Engineer: The target is an NYN domain-containing protein from Pseudomonadota: MGGISSSSPQPISYERAMVFIDGSNVFPNLREFNLVVPNFYSLGRWAIDSHQLTRVYVYTSDEKLRNARDQNGKDCFSGCRVVLGDSILLNDGTYREKGVDALLVADLVYHAAMKNFQYAVVISNDTDFSVALKRVEDFGCRTGVVSVAKKASQRLIDACDDYKFLSDSDLCQSGIARTI

The starting design is a 75-residue minibinder: GYFRGYEIDIDVEKRNDRFVVIAEAYHDGKEAEFYFNSDGELVMVVASEPVPDDLVKAVVEMAKEAVKKAREAEQ

Predicted structure:
């Protein structure tokens, strides 16, 4: 595979990519900026650039958002695998999502260990994923982070190989999001 | 407003140089939210269950009328 002696970047074998979208982070960030994404597969496609897209996973506990439809009645998550987490009742009477982050991390690390991807992108600005990204790296996979509407912390940026920020302006200009 | 037993609430707000439209429909614990772009065109429907096409059409027409009234009141 490394038969090219040029100092310029050389073509490499296809890298299969998987995208893991943290709905518990992305949906509130979009809502804060009055944005919606009618096609989450397109967001996943954007996140991996020219890599070969194998799968887009979306993690959320919000069943109503799971059933989102665009203006033509098309499933906003068409082409995605939606993984539903649970909500739990806290002692103060409020609800908190349970297991959504754990489901994402379990799948991410499992697929890395099984070599189901060579490149993984987590779409979130949640610094808590830093440890999971380290484990993905330990399996010899490359990692990306895309944060939506809000920048990631330096700690998260330092924990991955590639970081991209999609501002509200970027989301609209690319056609990924619509202003509401 | 009402349609086929659904209670429909439409809010129109002026933000900067555009109108923001938010519509909700409720019936028997079922709810749907309708999101519109700055031109008043439907972009997305988020619902606990699939919504009937005629409900969607009715909400879109109600939203168009609400925007029209908001623009007229601005003059």
């Amino acid at each position: 595979m490394g038969g090219i002696s040029s100092s310029s970047p050389q073509p490499i074998s296809y890298e299969r990519a998987m995208v893991f979208i943290d709905g518990s982070n992305v949906f509130p960030n979009l809502r804060e900026f009055n944005l919606v994404v009618p096609n989450f597969y397109s967001l996943g496609r954007w996140a991996i650039d020219s890599h070969q897209l194998t799968r887009v996973y979306v993690y959320t506990s919000d069943e109503k958002l799971r059933n989102a439809r665009d203006q033509n009645g098309k499933d906003c998550f068409s082409g995605c695998r939606v993984v539903l987490g649970d909500s739990i009742l806290l002692n103060d009477g409020t609800y908190r999502e349970k297991g959504v982050d754990a489901l994402l991390v379990a799948d991410l690390v499992y697929h890395a260990a099984m070599k189901n991807f060579q490149y993984a992108v987590v779409i979130s600005n949640d610094t808590d994923f830093s440890v999971a990204l380290k484990r993905v790296e330990d399996f010899g996979c490359r990692t990306g982070v895309v944060s939506v509407a809000k920048k990631a912390s330096q700690r998260l940026i330092d924990a991955c190989d590639d970081y991209k920020f999609l501002s509200d302006s970027d989301l609209c200009q690319s056609g990924i999001a619509r202003t509401i | 407003g009402y349609f086929r037993g659904y209670e429909i609430d439409i809010d129109v707000e002026k933000r900067n140089d555009r109108f923001v439209v938010i519509a909700e429909a409720y019936h028997d614990g079922k709810e749907a939210e309708f999101y519109f772009n700055s031109d008043g065109e439907l972009v997305m429907v988020v619902a606990s269950e699939p919504v009937p096409d005629d409900l969607v059409k009715a909400v879109v027409e109600m939203a168009k009328e609400a925007v029209k009234k908001a623009r007229e009141a601005e003059q």

How does it sit?

Analyst: Its fifth strand, V43 to V46, lies along a target loop, making backbone hydrogen bonds to R69 and Q71. Nearby binder side chains reach the target's N34, K64 and I180. All structures and outcomes here are computed predictions, with no experimental confirmation.

Engineer: The binder's loop residue L42 rests against the target's Q71. My colleague expects L42->V to bind more poorly than the starting design. Is that so?

Analyst: Yes, predicted binding is weaker, and the candidate has no reliable placement on the target. The shorter valine may not reach Q71.

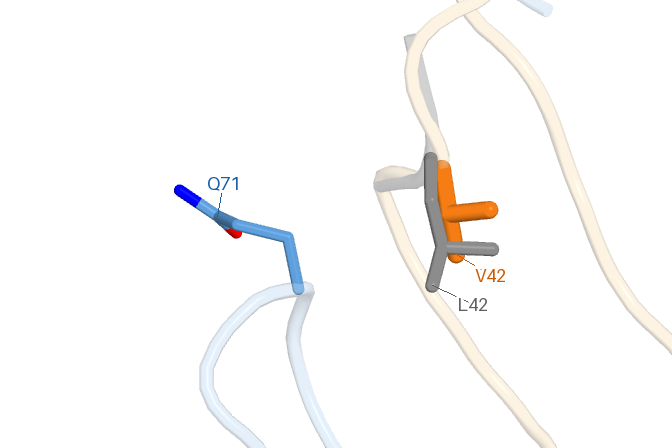
L42->V near the target's Q71, with the old side chain gray, the new one orange and target residues blue. Only one of the repeated predictions is pictured each time, with dashes for its possible hydrogen bonds; the description keeps to bonds found in a majority of the models.

Engineer: V20, on the binder's third strand, only grazes the target's I180. Is V20->L favourable or unfavourable?

Analyst: Neither; it looks neutral in the prediction. Leucine does pack against I180, but that apparently adds little, so V20 stays.

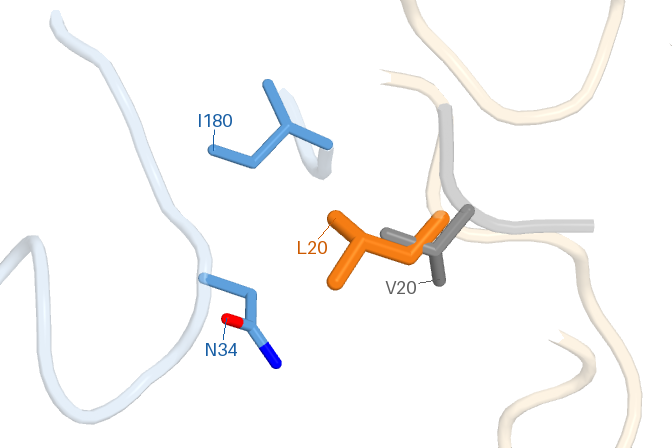
V20->L with the target's N34 and I180.

Engineer: R15, on the binder's second strand, hydrogen-bonds to the target's N34. What is the verdict on R15->Y: tighter, looser or the same?

Analyst: Looser, as modelled, with no dependable binding arrangement. A rigid tyrosine may be unable to reach N34 as the flexible arginine does.

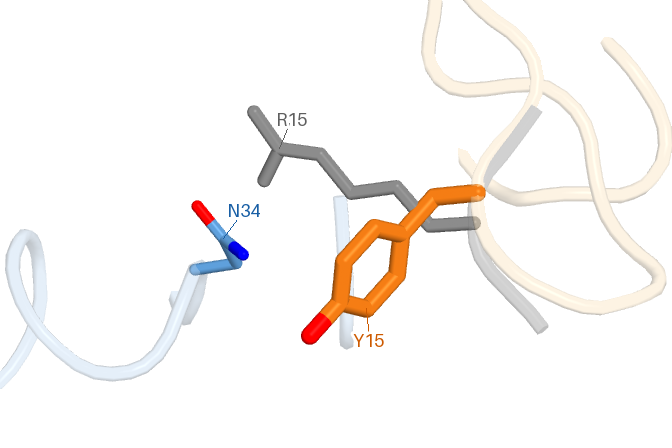
R15->Y beside the target's N34.

Engineer: M44, on the binder's fifth strand, nestles against the target's V36, A68 and C76. Is M44->Y a gain or a loss?

Analyst: Seemingly a large loss in predicted binding, and the complex becomes uncertain. Methionine can bend among those small side chains, where a broad ring probably cannot fit.

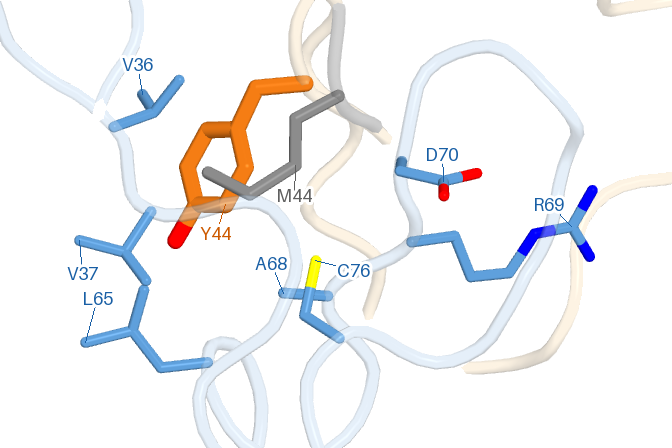
M44->Y amid target residues including V36, A68 and C76.

Engineer: A47, on the same strand, brushes the target's K64 and N67. If we swap in A47->S, does the binder hold on differently?

Analyst: Yes, it is predicted to hold on better. S47 makes a hydrogen bond to N67 involving the backbone, and a small polar residue plausibly suits this polar spot. This candidate becomes the current lead.

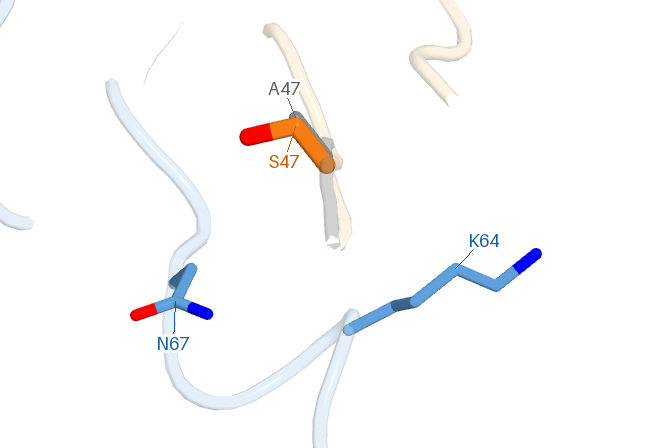
A47->S with the target's K64 and N67.

Engineer: The binder's loop residue E49 has only glancing contact with the target's N67. True or false: E49->S changes binding very little against the current lead.

Analyst: True, by prediction. Serine also just skims N67, so the negative charge seems dispensable. The current lead is unchanged.

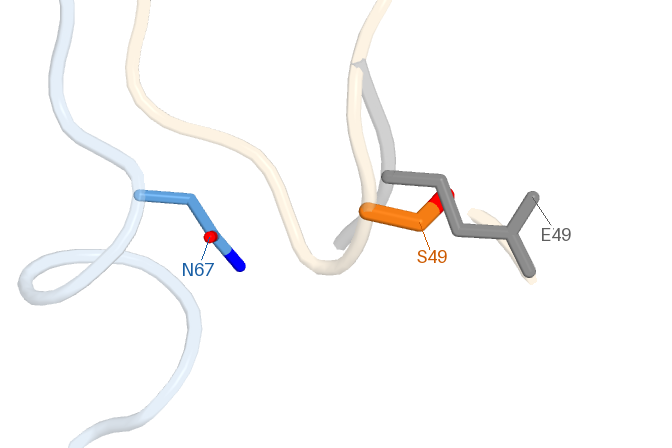
E49->S near the target's N67.

Engineer: E49->D shortens that same lightly touching side chain but keeps its charge. My colleague expects poorer binding. Do you agree?

Analyst: No, computed binding is comparable. Aspartate hardly meets N67 either, which suggests a peripheral position. E49 stays.

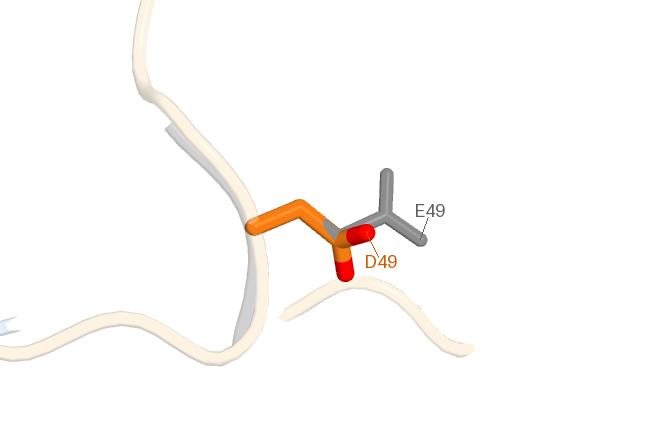
E49->D, with no target residue close enough to be drawn.

Engineer: Back to the binder's M44, against the target's V36, A68 and C76. Is M44->F favourable or unfavourable?

Analyst: Strongly unfavourable in the prediction, with no convincing docked structure. Phenylalanine lacks tyrosine's hydroxyl and still fares badly, which points to the ring's bulk and rigidity.

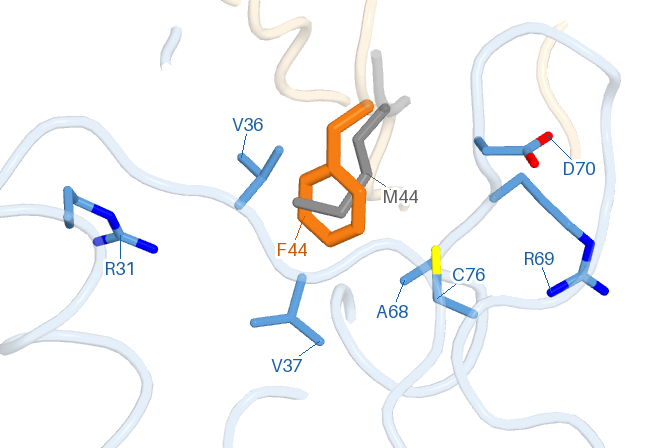
M44->F amid target residues including V36, A68 and C76.

Engineer: The binder's V43 shares a backbone hydrogen bond with the target's Q71 and packs against V36, R178 and I180. Is V43->E tighter, looser or the same?

Analyst: The same, as computed. Glutamate keeps the backbone bond and the contacts with R178 and I180, and forms a salt bridge with R178, but leaves V36. Elsewhere, the binder's S47 gains a backbone bond to K64, while its L42 parts from Q71 and its M44 from A68. Gains and losses may cancel, and V43 stays.

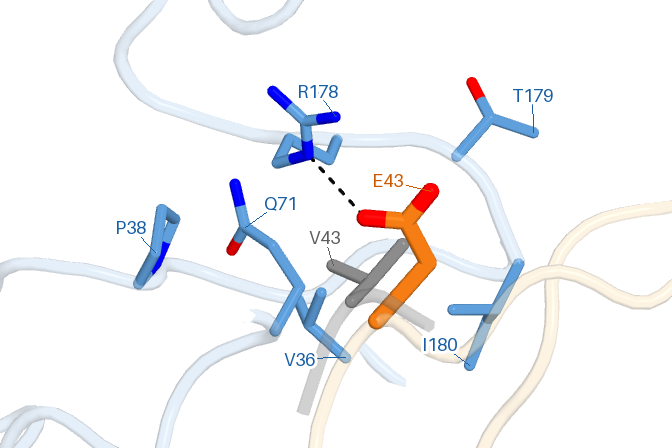
V43->E with target residues including V36, Q71, R178 and I180.

Engineer: Now M44->Y on the current lead, which carries S47 and whose methionine still touches the target's V36, A68 and C76. Gain or loss?

Analyst: Again a large predicted loss, without a trustworthy complex. The serine evidently cannot offset what is probably crowding by the ring.

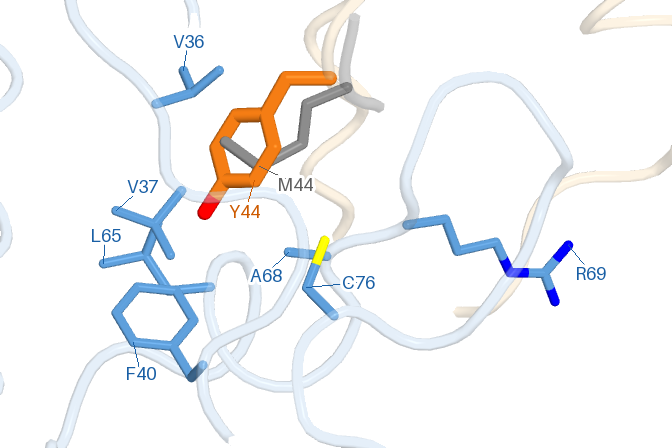
M44->Y with target residues including V36, L65, A68 and C76.

Engineer: R18, on the binder's third strand, hydrogen-bonds to the backbone of the target's I180. Does swapping in R18->I change the hold?

Analyst: Yes, its predicted hold is far weaker, and its placement is unreliable. Isoleucine's side chain cannot donate that bond. I180 also ends the target chain shown, so a positive charge may suit its terminal carboxylate.

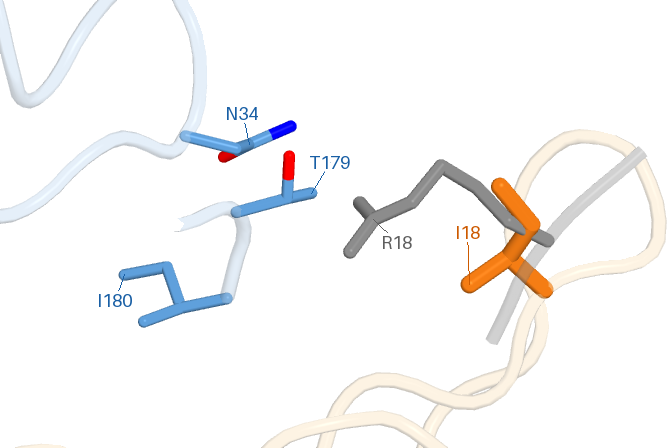
R18->I near the target's N34, T179 and I180.

Engineer: The binder's V45 meets the target's R69 through a hydrogen bond between their backbones. True or false: V45->W changes binding very little.

Analyst: False; modelled binding improves. Tryptophan keeps that bond and also packs against R69, plausibly because a flat aromatic ring pairs well with arginine. The binder's E33 now packs against K64 and its S47 bonds to that residue's backbone, while its V43 leaves V36 and its M44 leaves A68. The current lead now carries W45 and S47.

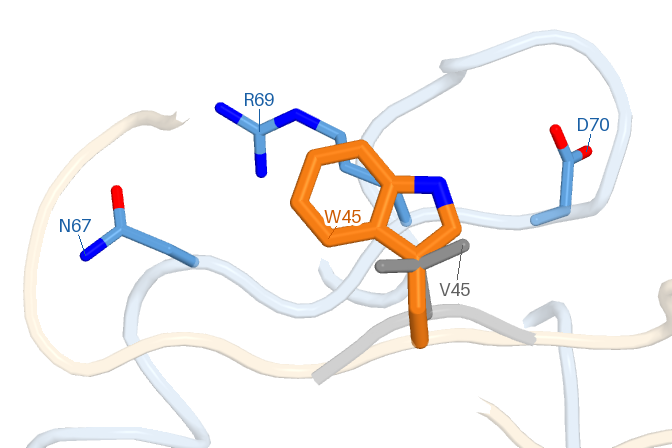
V45->W with the target's N67, R69 and D70.

Engineer: Here the binder's V43 still bonds to the backbone of the target's Q71 and touches R178 and I180. My colleague thinks V43->L binds more poorly. Does it?

Analyst: No, it is predicted to bind more strongly. Leucine keeps the Q71 bond and the R178 contact, and trades I180 for V36. Its longer nonpolar side chain probably restores packing on V36, which glutamate did not provide. L43 joins the current lead.

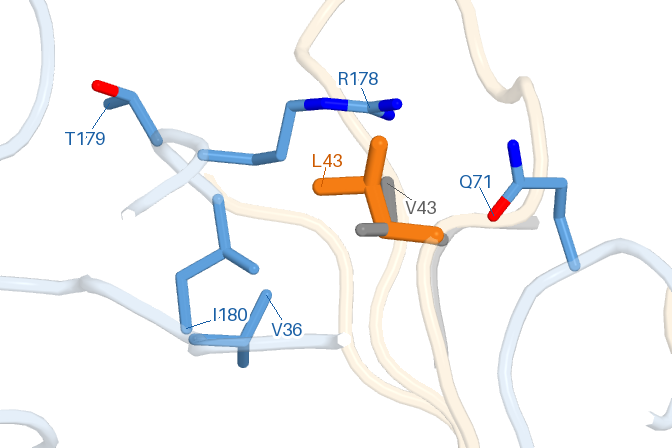
V43->L with target residues including V36, Q71 and R178.

Engineer: V46, on the binder's fifth strand, sits against the target's K64, L65 and A68. Is V46->D favourable or unfavourable?

Analyst: Unfavourable, by prediction. Aspartate touches K64 and A68 but not L65. The binder's E31 gains packing on K64, while its S47 loses the backbone bond there. Putting a charge in this largely nonpolar patch probably costs more than the nearby lysine repays.

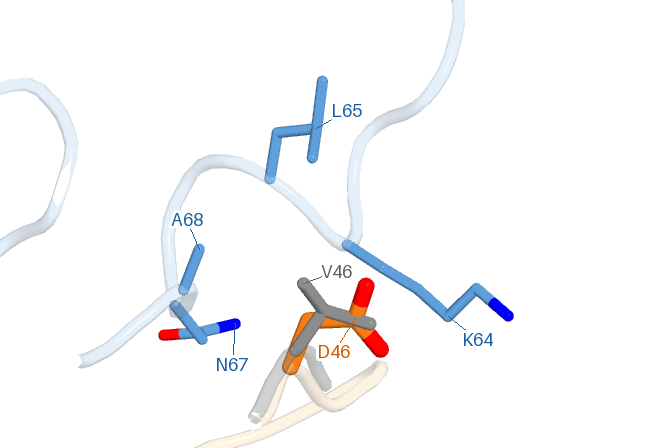
V46->D with the target's K64, L65, N67 and A68.

Engineer: What about V46->I, against the same K64, L65 and A68: tighter, looser or the same?

Analyst: The same, as modelled. Isoleucine keeps those contacts, probably because it resembles valine. The binder's Y35 also packs against and hydrogen-bonds to the target's R31, with no clear benefit, so V46 stays.

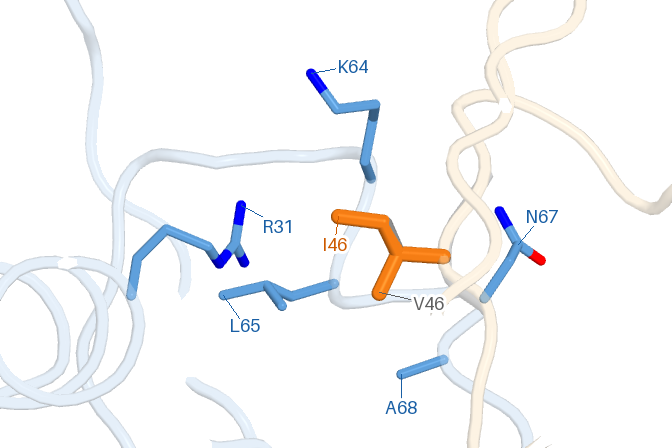
V46->I with target residues including R31, K64, L65 and A68.

Engineer: And V46->F, in that same spot, gain or loss?

Analyst: Seemingly a large loss in computed binding. Phenylalanine touches K64 and A68 but loses L65, and a salt bridge gained between the binder's E33 and K64 does not compensate. The ring is probably too large to settle in. Both weaker variants here miss L65, suggesting that this contact matters.

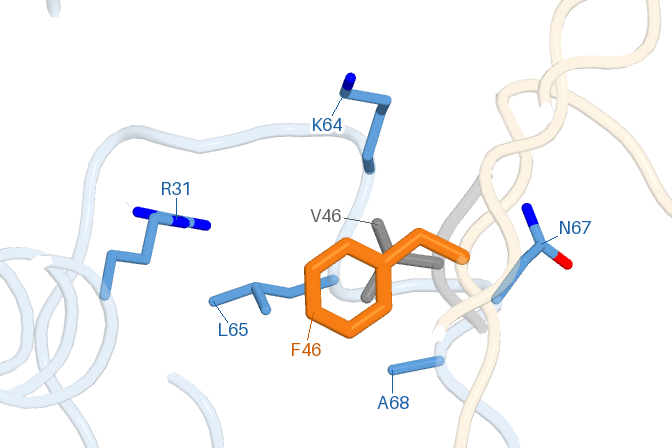
V46->F with target residues including K64, L65 and A68.

Engineer: The binder's S47 has hydrogen bonds involving the backbone with the target's K64 and N67. If we swap in S47->I, does the hold change?

Analyst: Yes, the predicted hold is much weaker. The N67 bond survives, but the K64 bond goes, and the binder's S48 and P50 both lose contact with N67. Its W45 gains a bond to the backbone of D70. A bulky, branched side chain may push away this end of the strand, where alanine and serine fit.

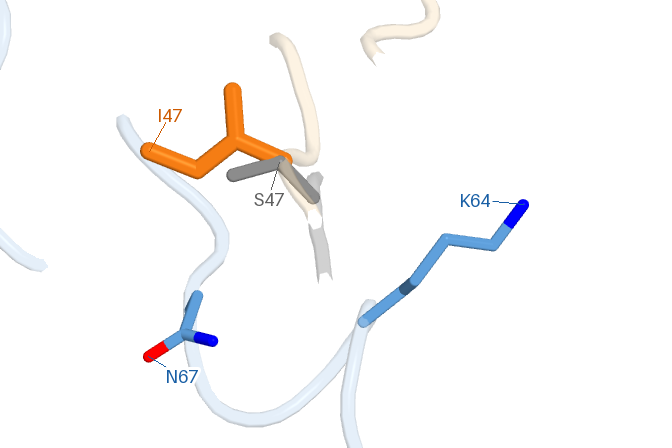
S47->I with the target's K64 and N67.

Engineer: Which design comes out best overall?

Analyst: The one carrying A47->S, V45->W and V43->L. It is predicted to bind far better than the start, with a confidently modelled interface.

Its sequence is: GYFRGYEIDIDVEKRNDRFVVIAEAYHDGKEAEFYFNSDGELLMWVSSEPVPDDLVKAVVEMAKEAVKKAREAEQ

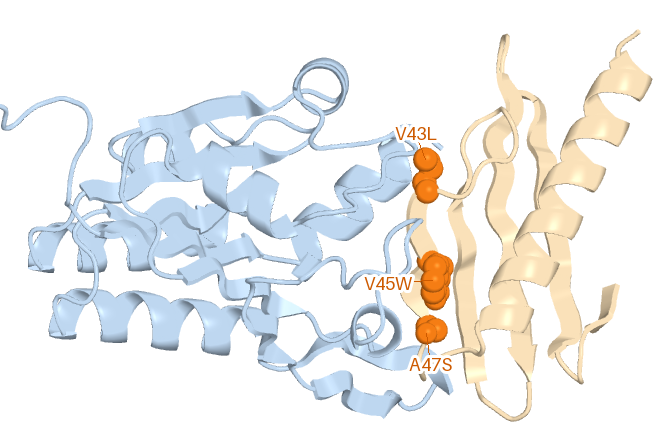
The final complex, with the target pale blue, the binder pale orange and the side chains that differ from the start as orange spheres.

Engineer: So what does this target want from a binder?

Analyst: The predictions favor a strand at binder positions 43 to 47, joined by backbone hydrogen bonds to the target's Q71, R69 and K64. Along it, they favor leucine at 43 against V36 and R178, flexible methionine at 44 against V36 and C76, and tryptophan at 45 on R69. Position 46 suits valine or isoleucine that reaches L65, and 47 suits a small serine beside N67.

Around that strand, they favor keeping the binder's R18 for the backbone of I180, L42 for Q71, and R15, although its bond to N34 is absent from the final model. Positions 20 and 49 tolerate the mutations tried. The predictions argue against aromatic rings at 44 and 46, aspartate at 46 and a bulky branched residue at 47.